# Substitutions in a minibinder against a HAD family hydrolase

The target is a HAD family hydrolase from Propionibacteriaceae, possibly a single domain of it, and the binder is a 93-residue miniprotein. None of these designs has been made or assayed: structures and binding effects alike are predictions.

Target sequence: MTEPRWGTVLFDFDGTLANTIPLILASYRWTIEQHDLPSMTDEQIRATIGRTLPDMMAELGGPERVTELMEAYSAWQRDNVATYLESYPGLDGLLTELASAGVRVGIATSRRRESAENLAGVLGINVPVLATLEDTTEHKPLPAPLLLAAERLGSEASDCTYVGDAVVDLQAARAAGMAGIGVTWGAGDPDALRAEPSVAVVDTVEELRAALFG

Starting design: MNFSEEERKLIRYVIKALKDLMAVDEEDESLFARKMTLVYLIREFLKRFKDDEAAEEAKRLAEEVKEALSEGAELDEIKRKARKLYDVLSRFV

Co-folded model of the target and the binder:
């Protein structure tokens, strides 16, 4: 008999529920080229996924260019969703199983709300977006976004798990008093994920299901 | 006031971001990016001046602006708080 291990499962969005990695890579490459910014390899760009866009634009172009670069990046990304956005097979089935088991589910992401909701809509992901870039002033690996998401579901942190693809996700889960599960199919380095304290680091959606129901 | 060159530069960035936010209305397409830039710069300011007693009033006002932004306060309220912080910081430079 399989019973859910937690009453609430919170998910990261980028690299976890949605394969936004090709879209993010293309957005960075275009922004870097268009605005004469320091070059980044795909590996370097992947390492940024999970951090906020304002932080990354400040690092690339300096604090004085954050507004300009955020606008350029976001506008280009909006126009290129159809070309680059991908799904992760099997997650729709898992989300349905969680809902059928009475598990509360939500998204806590460093992405802007409007963008997260749009991309989730394009992919048919019917999970509430509970915490986003604009909802807190402190971000992963600090716990505020996760605590806010749990609050909005009426859940205690001790009955939550957070599922993410980056070390900052596991760090945020621990800081929030939540169980953390790492997934290796996203942007984060699998070895770094496995080195971080967590309940599990899984390679497939079926393994994620087993961790959540086992 | 004896702020380092880097500290003065950060203060000027915050001043500019405050001014830029106060210059637009609800319908400006850049409003979201201006808000997030200001949040970023206020975080950097609070971090850099964490133990600076001379900046105590500015830090308190910066916290008020940061909280208003995260709580989704009306733009007019954010601007009023931004004006107060702007006035204090302008005295530093």
């Amino acid at each position: 008999m399989t019973e859910p291990r937690w009453g609430t499962v919170l998910f990261d969005f980028d690299g976890t529920l949605a394969n936004t990695i090709p879209l993010i890579l293309a957005s960075y490459r275009w922004t870097i080229e268009q605005h004469d910014l320091p070059s980044m390899t795909d590996e370097q760009i992947r390492a940024t996924i999970g951090r906020t866009l304002p932080d990354m634009m400040a690092e690339l172009g300096g604090p004085e260019r954050v507004t300009e670069l955020m606008e350029a990046y976001s506008a280009w990304q909006r126009d290129n969703v159809a070309t680059y956005l991908e799904s992760y097979p099997g997650l729709d089935g898992l989300l349905t199983e969680l809902a059928s088991a009475g598990v509360r589910v939500g998204i806590a992401t460093s992405r802007r709300r409007e963008s997260a909701e749009n991309l989730a809509g394009v992919l048919g992901i019917n999970v509430p977006v509970l915490a986003t870039l604009e909802d807190t002033t402190e971000h992963k690996p600090l716990p505020a976004p996760l605590l806010l998401a749990a609050e909005r579901l009426g859940s205690e942190a001790s009955d939550c798990t957070y599922v993410g693809d980056a070390v900052v996700d596991l760090q945020a889960a621990r800081a929030a008093g939540m169980a953390g599960i790492g997934v290796t199919w996203g942007a984060g380095d699998p070895d770094a994920l496995r080195a971080e304290p967590s309940v599990a680091v899984v390679d497939t959606v079926e393994e994620l299901r087993a961790a959540l129901f086992g | 006031m004896n702020f380092s060159e880097e500290e003065r530069k950060l203060i000027r960035y915050v001043i500019k971001a405050l001014k830029d936010l106060m210059a637009v209305d609800e319908e400006d397409e850049s409003l979201f990016a201006r808000k997030m830039t200001l949040v970023y710069l206020i975080r950097e300011f609070l971090k850099r001046f964490k133990d600076d007693e001379a900046a105590e009033e500015a830090k308190r006002l910066a916290e008020e602006v940061k909280e208003a932004l995260s709580e989704g306060a009306e733009l007019d309220e954010i601007k009023r708080k931004a004006r107060k912080l702007y006035d204090v910081l302008s005295r530093f430079v």

The starting design meets the target mainly through helix 2. Along that helix, F32 rests against target R112, L133 and E134, A33 against target T67 and E71, and M36 against target M70 and L133. Binder T37 contacts target V66 and hydrogen-bonds to target T67. Farther along, binder V39 meets target T137, binder Y40 lies over target D55 and A58, and binder R43 forms a salt bridge with that same aspartate.

The other helices flank this strip. From helix 1, Y13 contacts target P63 and E64, hydrogen-bonding to the latter. From helix 3, K66 reaches target T137. Each variant is compared with the current lead, the best design up to that point.

1. S4T+E71D scores above the starting design and becomes the current lead. Binder position 4, in a loop, gains a methyl group, while binder position 71, in helix 3, keeps its negative charge on a shorter side chain. Neither has a lasting contact with the target before or after, so the contacts do not explain the gain.

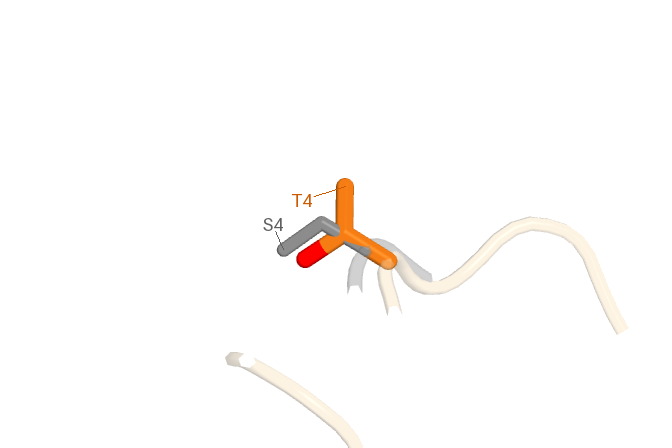
S4T is shown with the old side chain in gray and the new one in orange; target residues, blue in these close-ups, are too distant to appear here. In every panel, a dashed line is a polar contact in that particular model; the discussion ignores those that don't recur across predictions.

2. M36L+R43I is expected to be a much weaker binder than the current lead and is dropped. In the lead, binder M36 fits against target M70, L133 and E134, while binder R43 pairs with target D55 and hydrogen-bonds to target H139 and the T137 backbone. The variant cannot be placed reliably on the target. Isoleucine cannot supply arginine's polar interactions, and leucine has less reach than methionine, so either helix 2 change could be responsible.

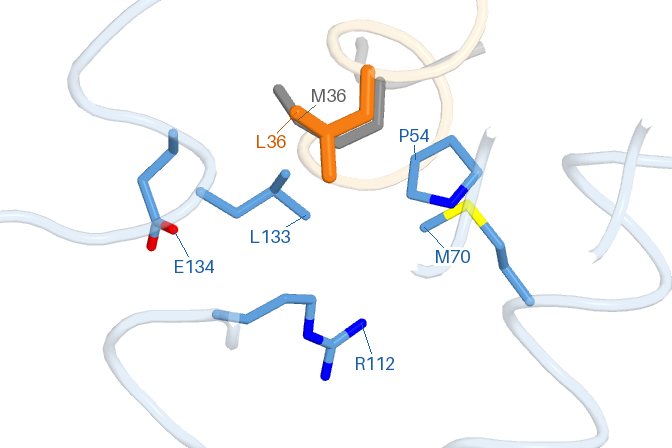
M36L is shown with target P54, M70, R112, L133 and E134.

3. R34Q+Y40M+L41Q, all in helix 2, comes out far behind in the prediction, and the lead stands. Binder R34 and L41 only graze target T67 and P63, respectively, whereas binder Y40 lies against target D55 and A58. No dependable arrangement emerges for the variant. Loss of the broad aromatic ring is a plausible cause, though a polar glutamine at position 41 might also unsettle the binder's own packing.

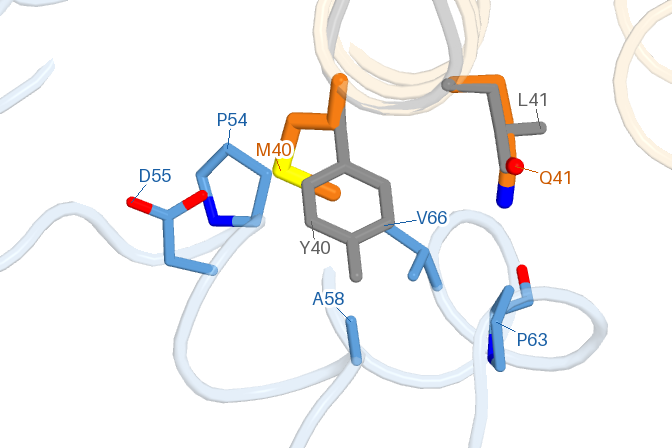
Y40M+L41Q is overlaid on the earlier design's pose, beside target P54, D55, A58, P63 and V66.

4. With T4S+K66A, the design is expected to be a stronger binder, and it takes over as the lead. Binder position 4 returns to serine, still away from the interface. In helix 3, K66 contacts target T137 and forms a salt bridge with target E138; alanine merely brushes T137, and binder V39 also loosens its contact there. These losses do not explain a gain, but they show that a design can improve while giving up a modelled salt bridge. The lead now carries K66A+E71D.

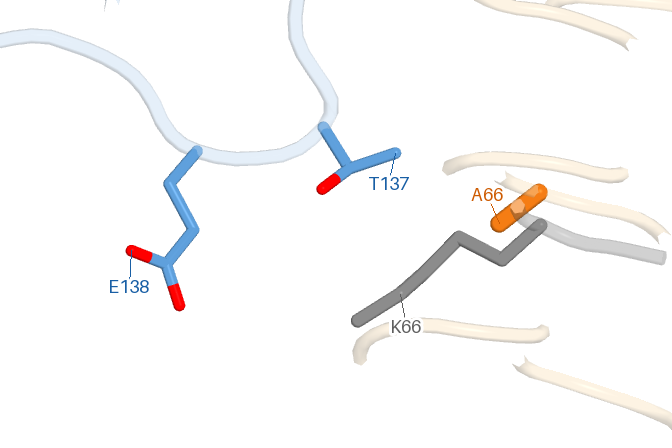
K66A appears next to target T137 and E138.

5. M36I+R43N+A66T scores far below the current lead and is discarded. Its position on the target is uncertain, leaving only the old contacts to reason from. Branched isoleucine may fit poorly where binder M36 meets target M70, L133 and E134, and neutral asparagine cannot keep the salt bridge to target D55. Threonine also adds bulk near target T137. These effects cannot be separated.

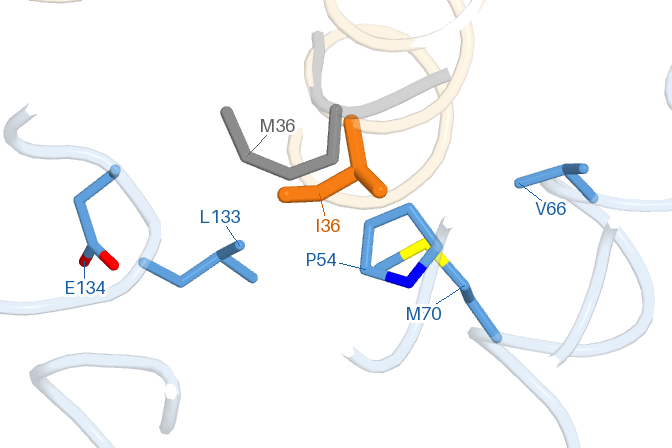
M36I is overlaid on the earlier design's pose, with target P54, V66, M70, L133 and E134.

6. The prediction puts R43S+A66R far behind, so neither substitution is kept. Serine at binder position 43 gives up the salt bridge to target D55 and only skims target T137. The new arginine in helix 3 leans on T137, while binder F32 loses its packing with target L133, and binder S70 with target T136. A positive charge at position 66 apparently cannot stand in for one that reaches the aspartate.

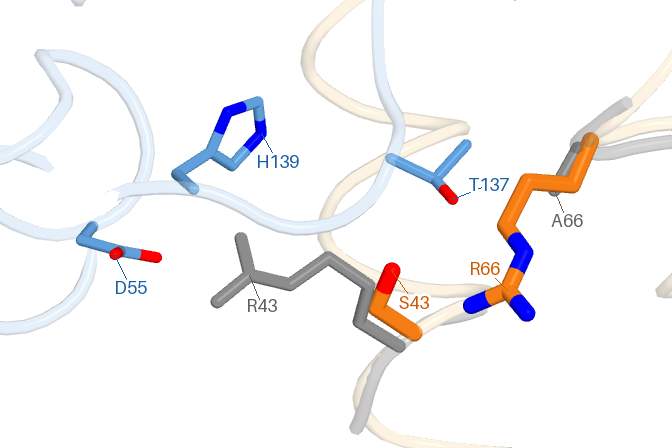
R43S+A66R is shown with target D55, T137 and H139.

7. R34Q+V39I+S70R is expected to bind much more weakly, leaving the lead unchanged. Binder positions 34 and 39 keep their faint contacts with target T67 and T137, respectively. In helix 3, S70 rests on target T136, and arginine extends that contact to target D135. Although a positive side chain beside an aspartate looks attractive, no salt bridge appears, and the contacts offer no clear reason for the drop.

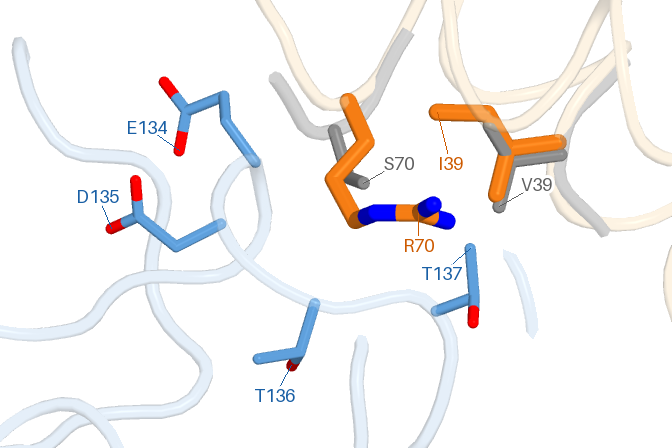
S70R+V39I is drawn beside target E134, D135, T136 and T137.

8. A66F+L69I, both in helix 3, scores far below the lead and is set aside. Phenylalanine spreads across target D135, T136 and T137, where alanine hardly reaches T137. Meanwhile, binder S70 loses its packing with target T136, and position 69 loses its slight contact with target E134. The ring may crowd out its neighbor, or the β-branched isoleucine may suit the helix less well.

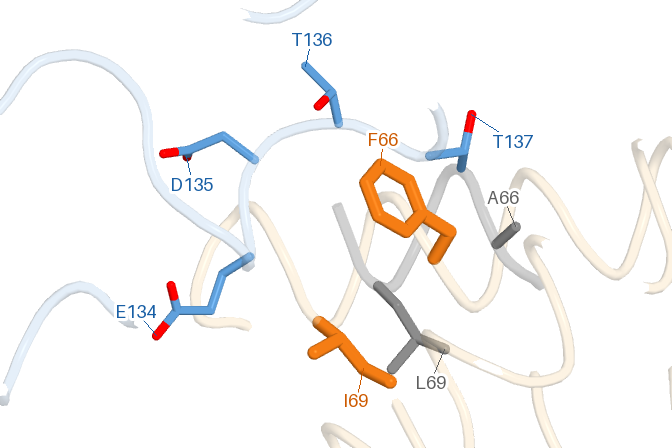
A66F+L69I appears with target E134, D135, T136 and T137.

9. F32Y+V39I comes out far behind in the prediction and is not carried forward. In the lead, binder F32 sits among target M70, R112, L133 and E134, and binder V39 just reaches target T137. Both helix 2 changes look conservative, yet the variant has no convincing placement. The added hydroxyl may be hard to accommodate near the target's methionine and leucine. V39I is also suspect, since variant 7 contains it too.

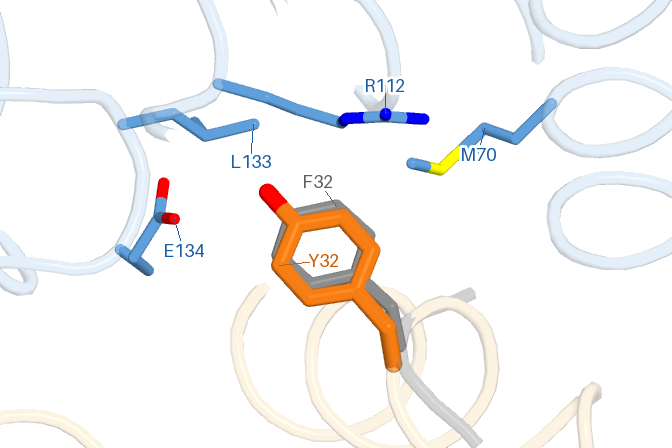
F32Y is shown among target M70, R112, L133 and E134.

10. A much weaker binder is expected from R34T+Y40I, so the lead holds. Binder R34 has little contact with target T67 to lose, but Y40 covers target D55 and A58. As in variant 3, replacing both leaves the binding arrangement unresolved. Isoleucine probably cannot reproduce the ring's flat surface, and two new β-branched residues may also strain helix 2.

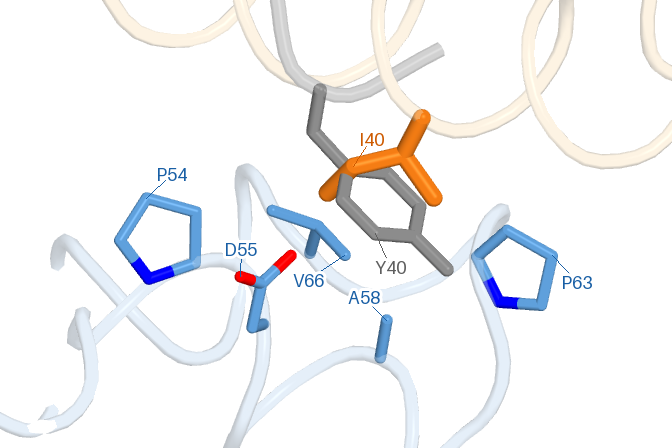
Y40I is drawn with target P54, D55, A58, P63 and V66.

11. R34N+R43H+L69N scores far below the current lead and is dropped. The asparagines retain marginal contacts with target T67 and E134. Histidine at binder position 43, shorter than arginine and mostly neutral, loses the salt bridge to target D55 and only grazes target T137 and E138. This fits the other R43 replacements, although asparagine's low helix propensity could contribute.

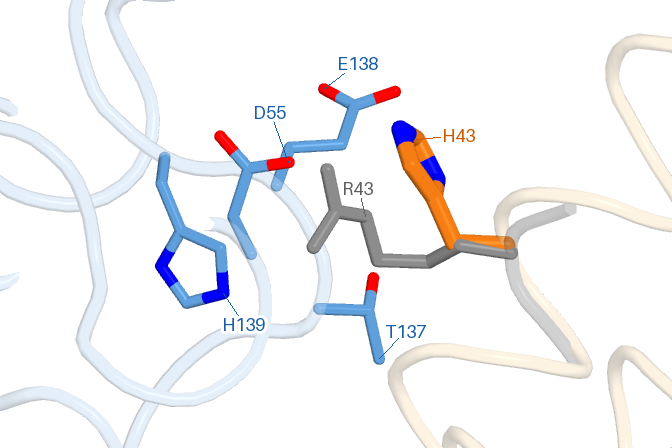
R43H appears beside target D55, T137, E138 and H139.

12. R12G+S30T+S70T comes out ahead in the prediction, and all three substitutions join K66A+E71D in the new lead. In helix 2, T30 settles against target E71, which serine only brushes. In helix 3, T70 broadens the contact with target T136 to include D135 and T137, and binder V39 regains its packing with T137. Threonine keeps serine's hydroxyl and adds a methyl group, which plausibly fills small gaps. Position 12 in helix 1 has no stable target contact either way, but an indirect contribution remains possible.

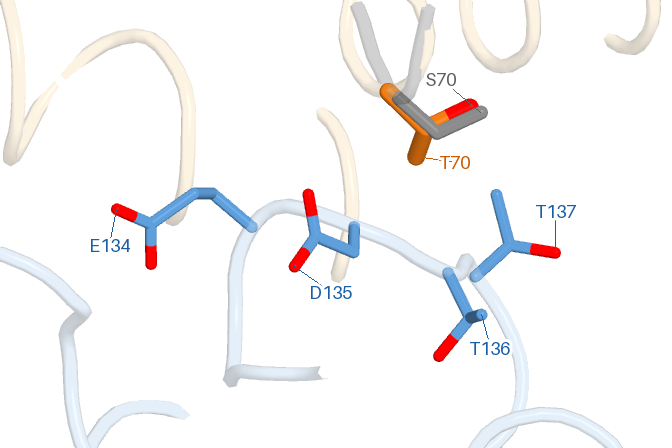
S70T is shown with target E134, D135, T136 and T137.

13. L41I+A66I is expected to be a far weaker binder and is not kept. Each isoleucine makes firmer contact than the residue it replaces, position 41 with target P63 and position 66 with target T137. However, binder V39 loses its packing with T137, and binder T70 with target D135. As in variant 8, extra bulk at position 66 may come at its neighbors' expense.

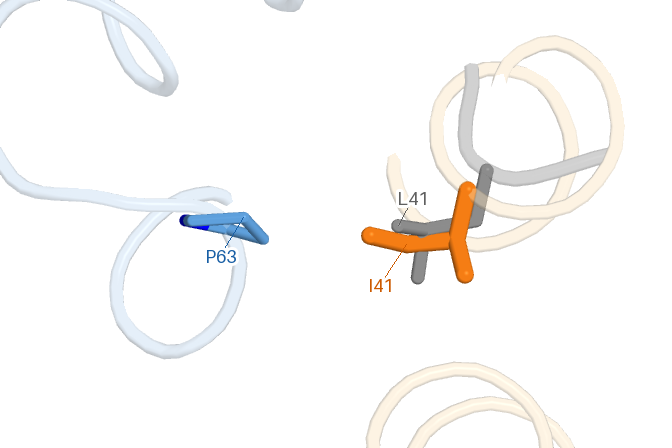
L41I is drawn next to target P63.

14. Y13H+L41T+L69I falls far behind the lead in the prediction and is discarded. Binder Y13 lies against target P63 and E64 and hydrogen-bonds to E64, while the two leucines make only glancing contact with target P63 and E134. The variant yields no trustworthy model of the complex. Histidine may be too short to preserve the helix 1 hydrogen bond, and replacing the leucines may disturb the fold.

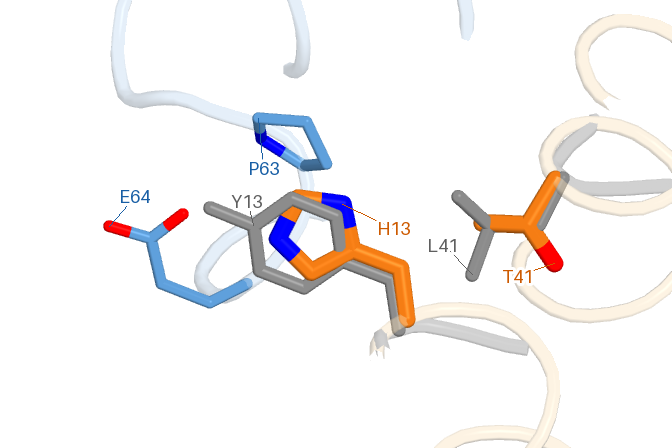
Y13H+L41T is overlaid on the earlier design's pose, near target P63 and E64.

15. T30S+A66K+T70S, which restores three starting residues, scores far below the lead and is set aside. Lysine again rests on target T137, but binder S30 scarcely reaches target E71, and binder S70 only skims target E134 through T137. The result supports the combination of two threonines and a small residue at position 66, without showing which matters most.

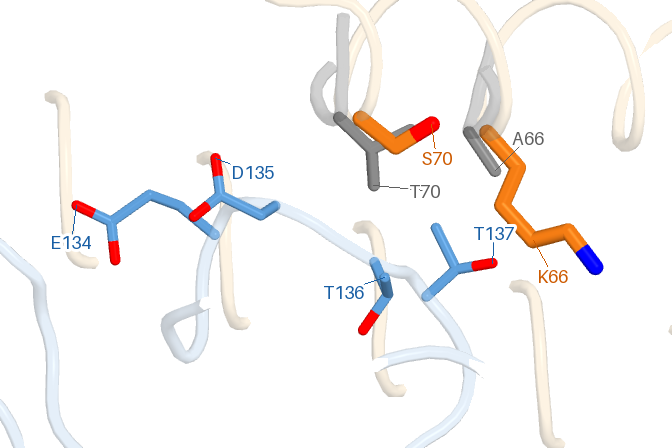
T70S+A66K appears with target E134, D135, T136 and T137.

16. M1S+T70E is expected to bind much more weakly, and the lead stays. Binder position 1, in a loop, has no lasting target contact in either form. Glutamate at position 70 keeps contact with target T136 and T137 and adds hydrogen bonds to the T137 side chain and backbone, but loses the packing with target D135. A negative charge near target E134, D135 and E138 may cost more than those bonds return.

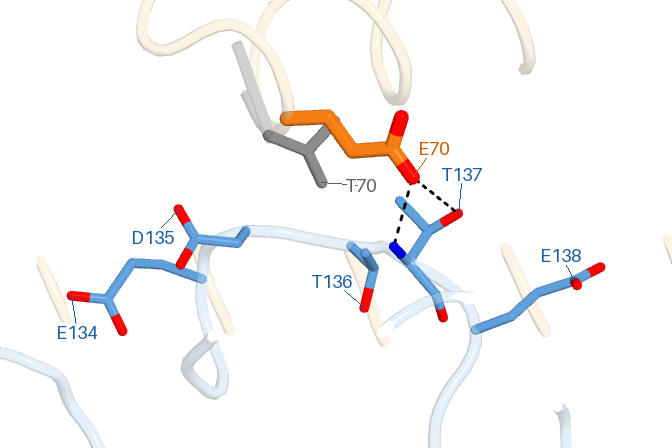
T70E is shown beside target E134, D135, T136, T137 and E138.

The best design overall is variant 12, which carries R12G+S30T+K66A+S70T+E71D. It is expected to be a much stronger binder than the starting design, and its interface is predicted with confidence.

Final design: MNFSEEERKLIGYVIKALKDLMAVDEEDETLFARKMTLVYLIREFLKRFKDDEAAEEAKRLAEEVAEALTDGAELDEIKRKARKLYDVLSRFV

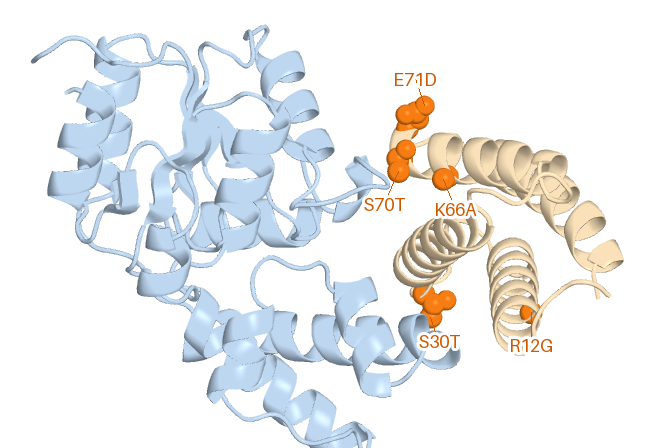
The whole final complex is shown with the target in pale blue, the binder in pale orange and the side chains that differ from the start as orange spheres.

Against this target, the predictions favor keeping the central face of binder helix 2 intact. That means hydrophobic F32 and M36 around target L133, aromatic Y40 over target P54, D55 and A58, and the long, positive R43 paired with target D55. Binder Y13 supports this face with a hydrogen bond to target E64. Every variant replacing one of these residues scores far lower, though always alongside other substitutions. The binder's small A33 and hydrogen-bonding T37, both at target T67, are never varied, and its V39 completes the face at target T137.

At the edges, the predictions favor compact binder side chains: threonine at position 30 against target E71, threonine at 70 against target D135 through T137, and alanine at 66. They argue against added bulk at 66 and against long charged residues at 70, of either sign. A new contact in this region is best judged together with what its neighbors lose.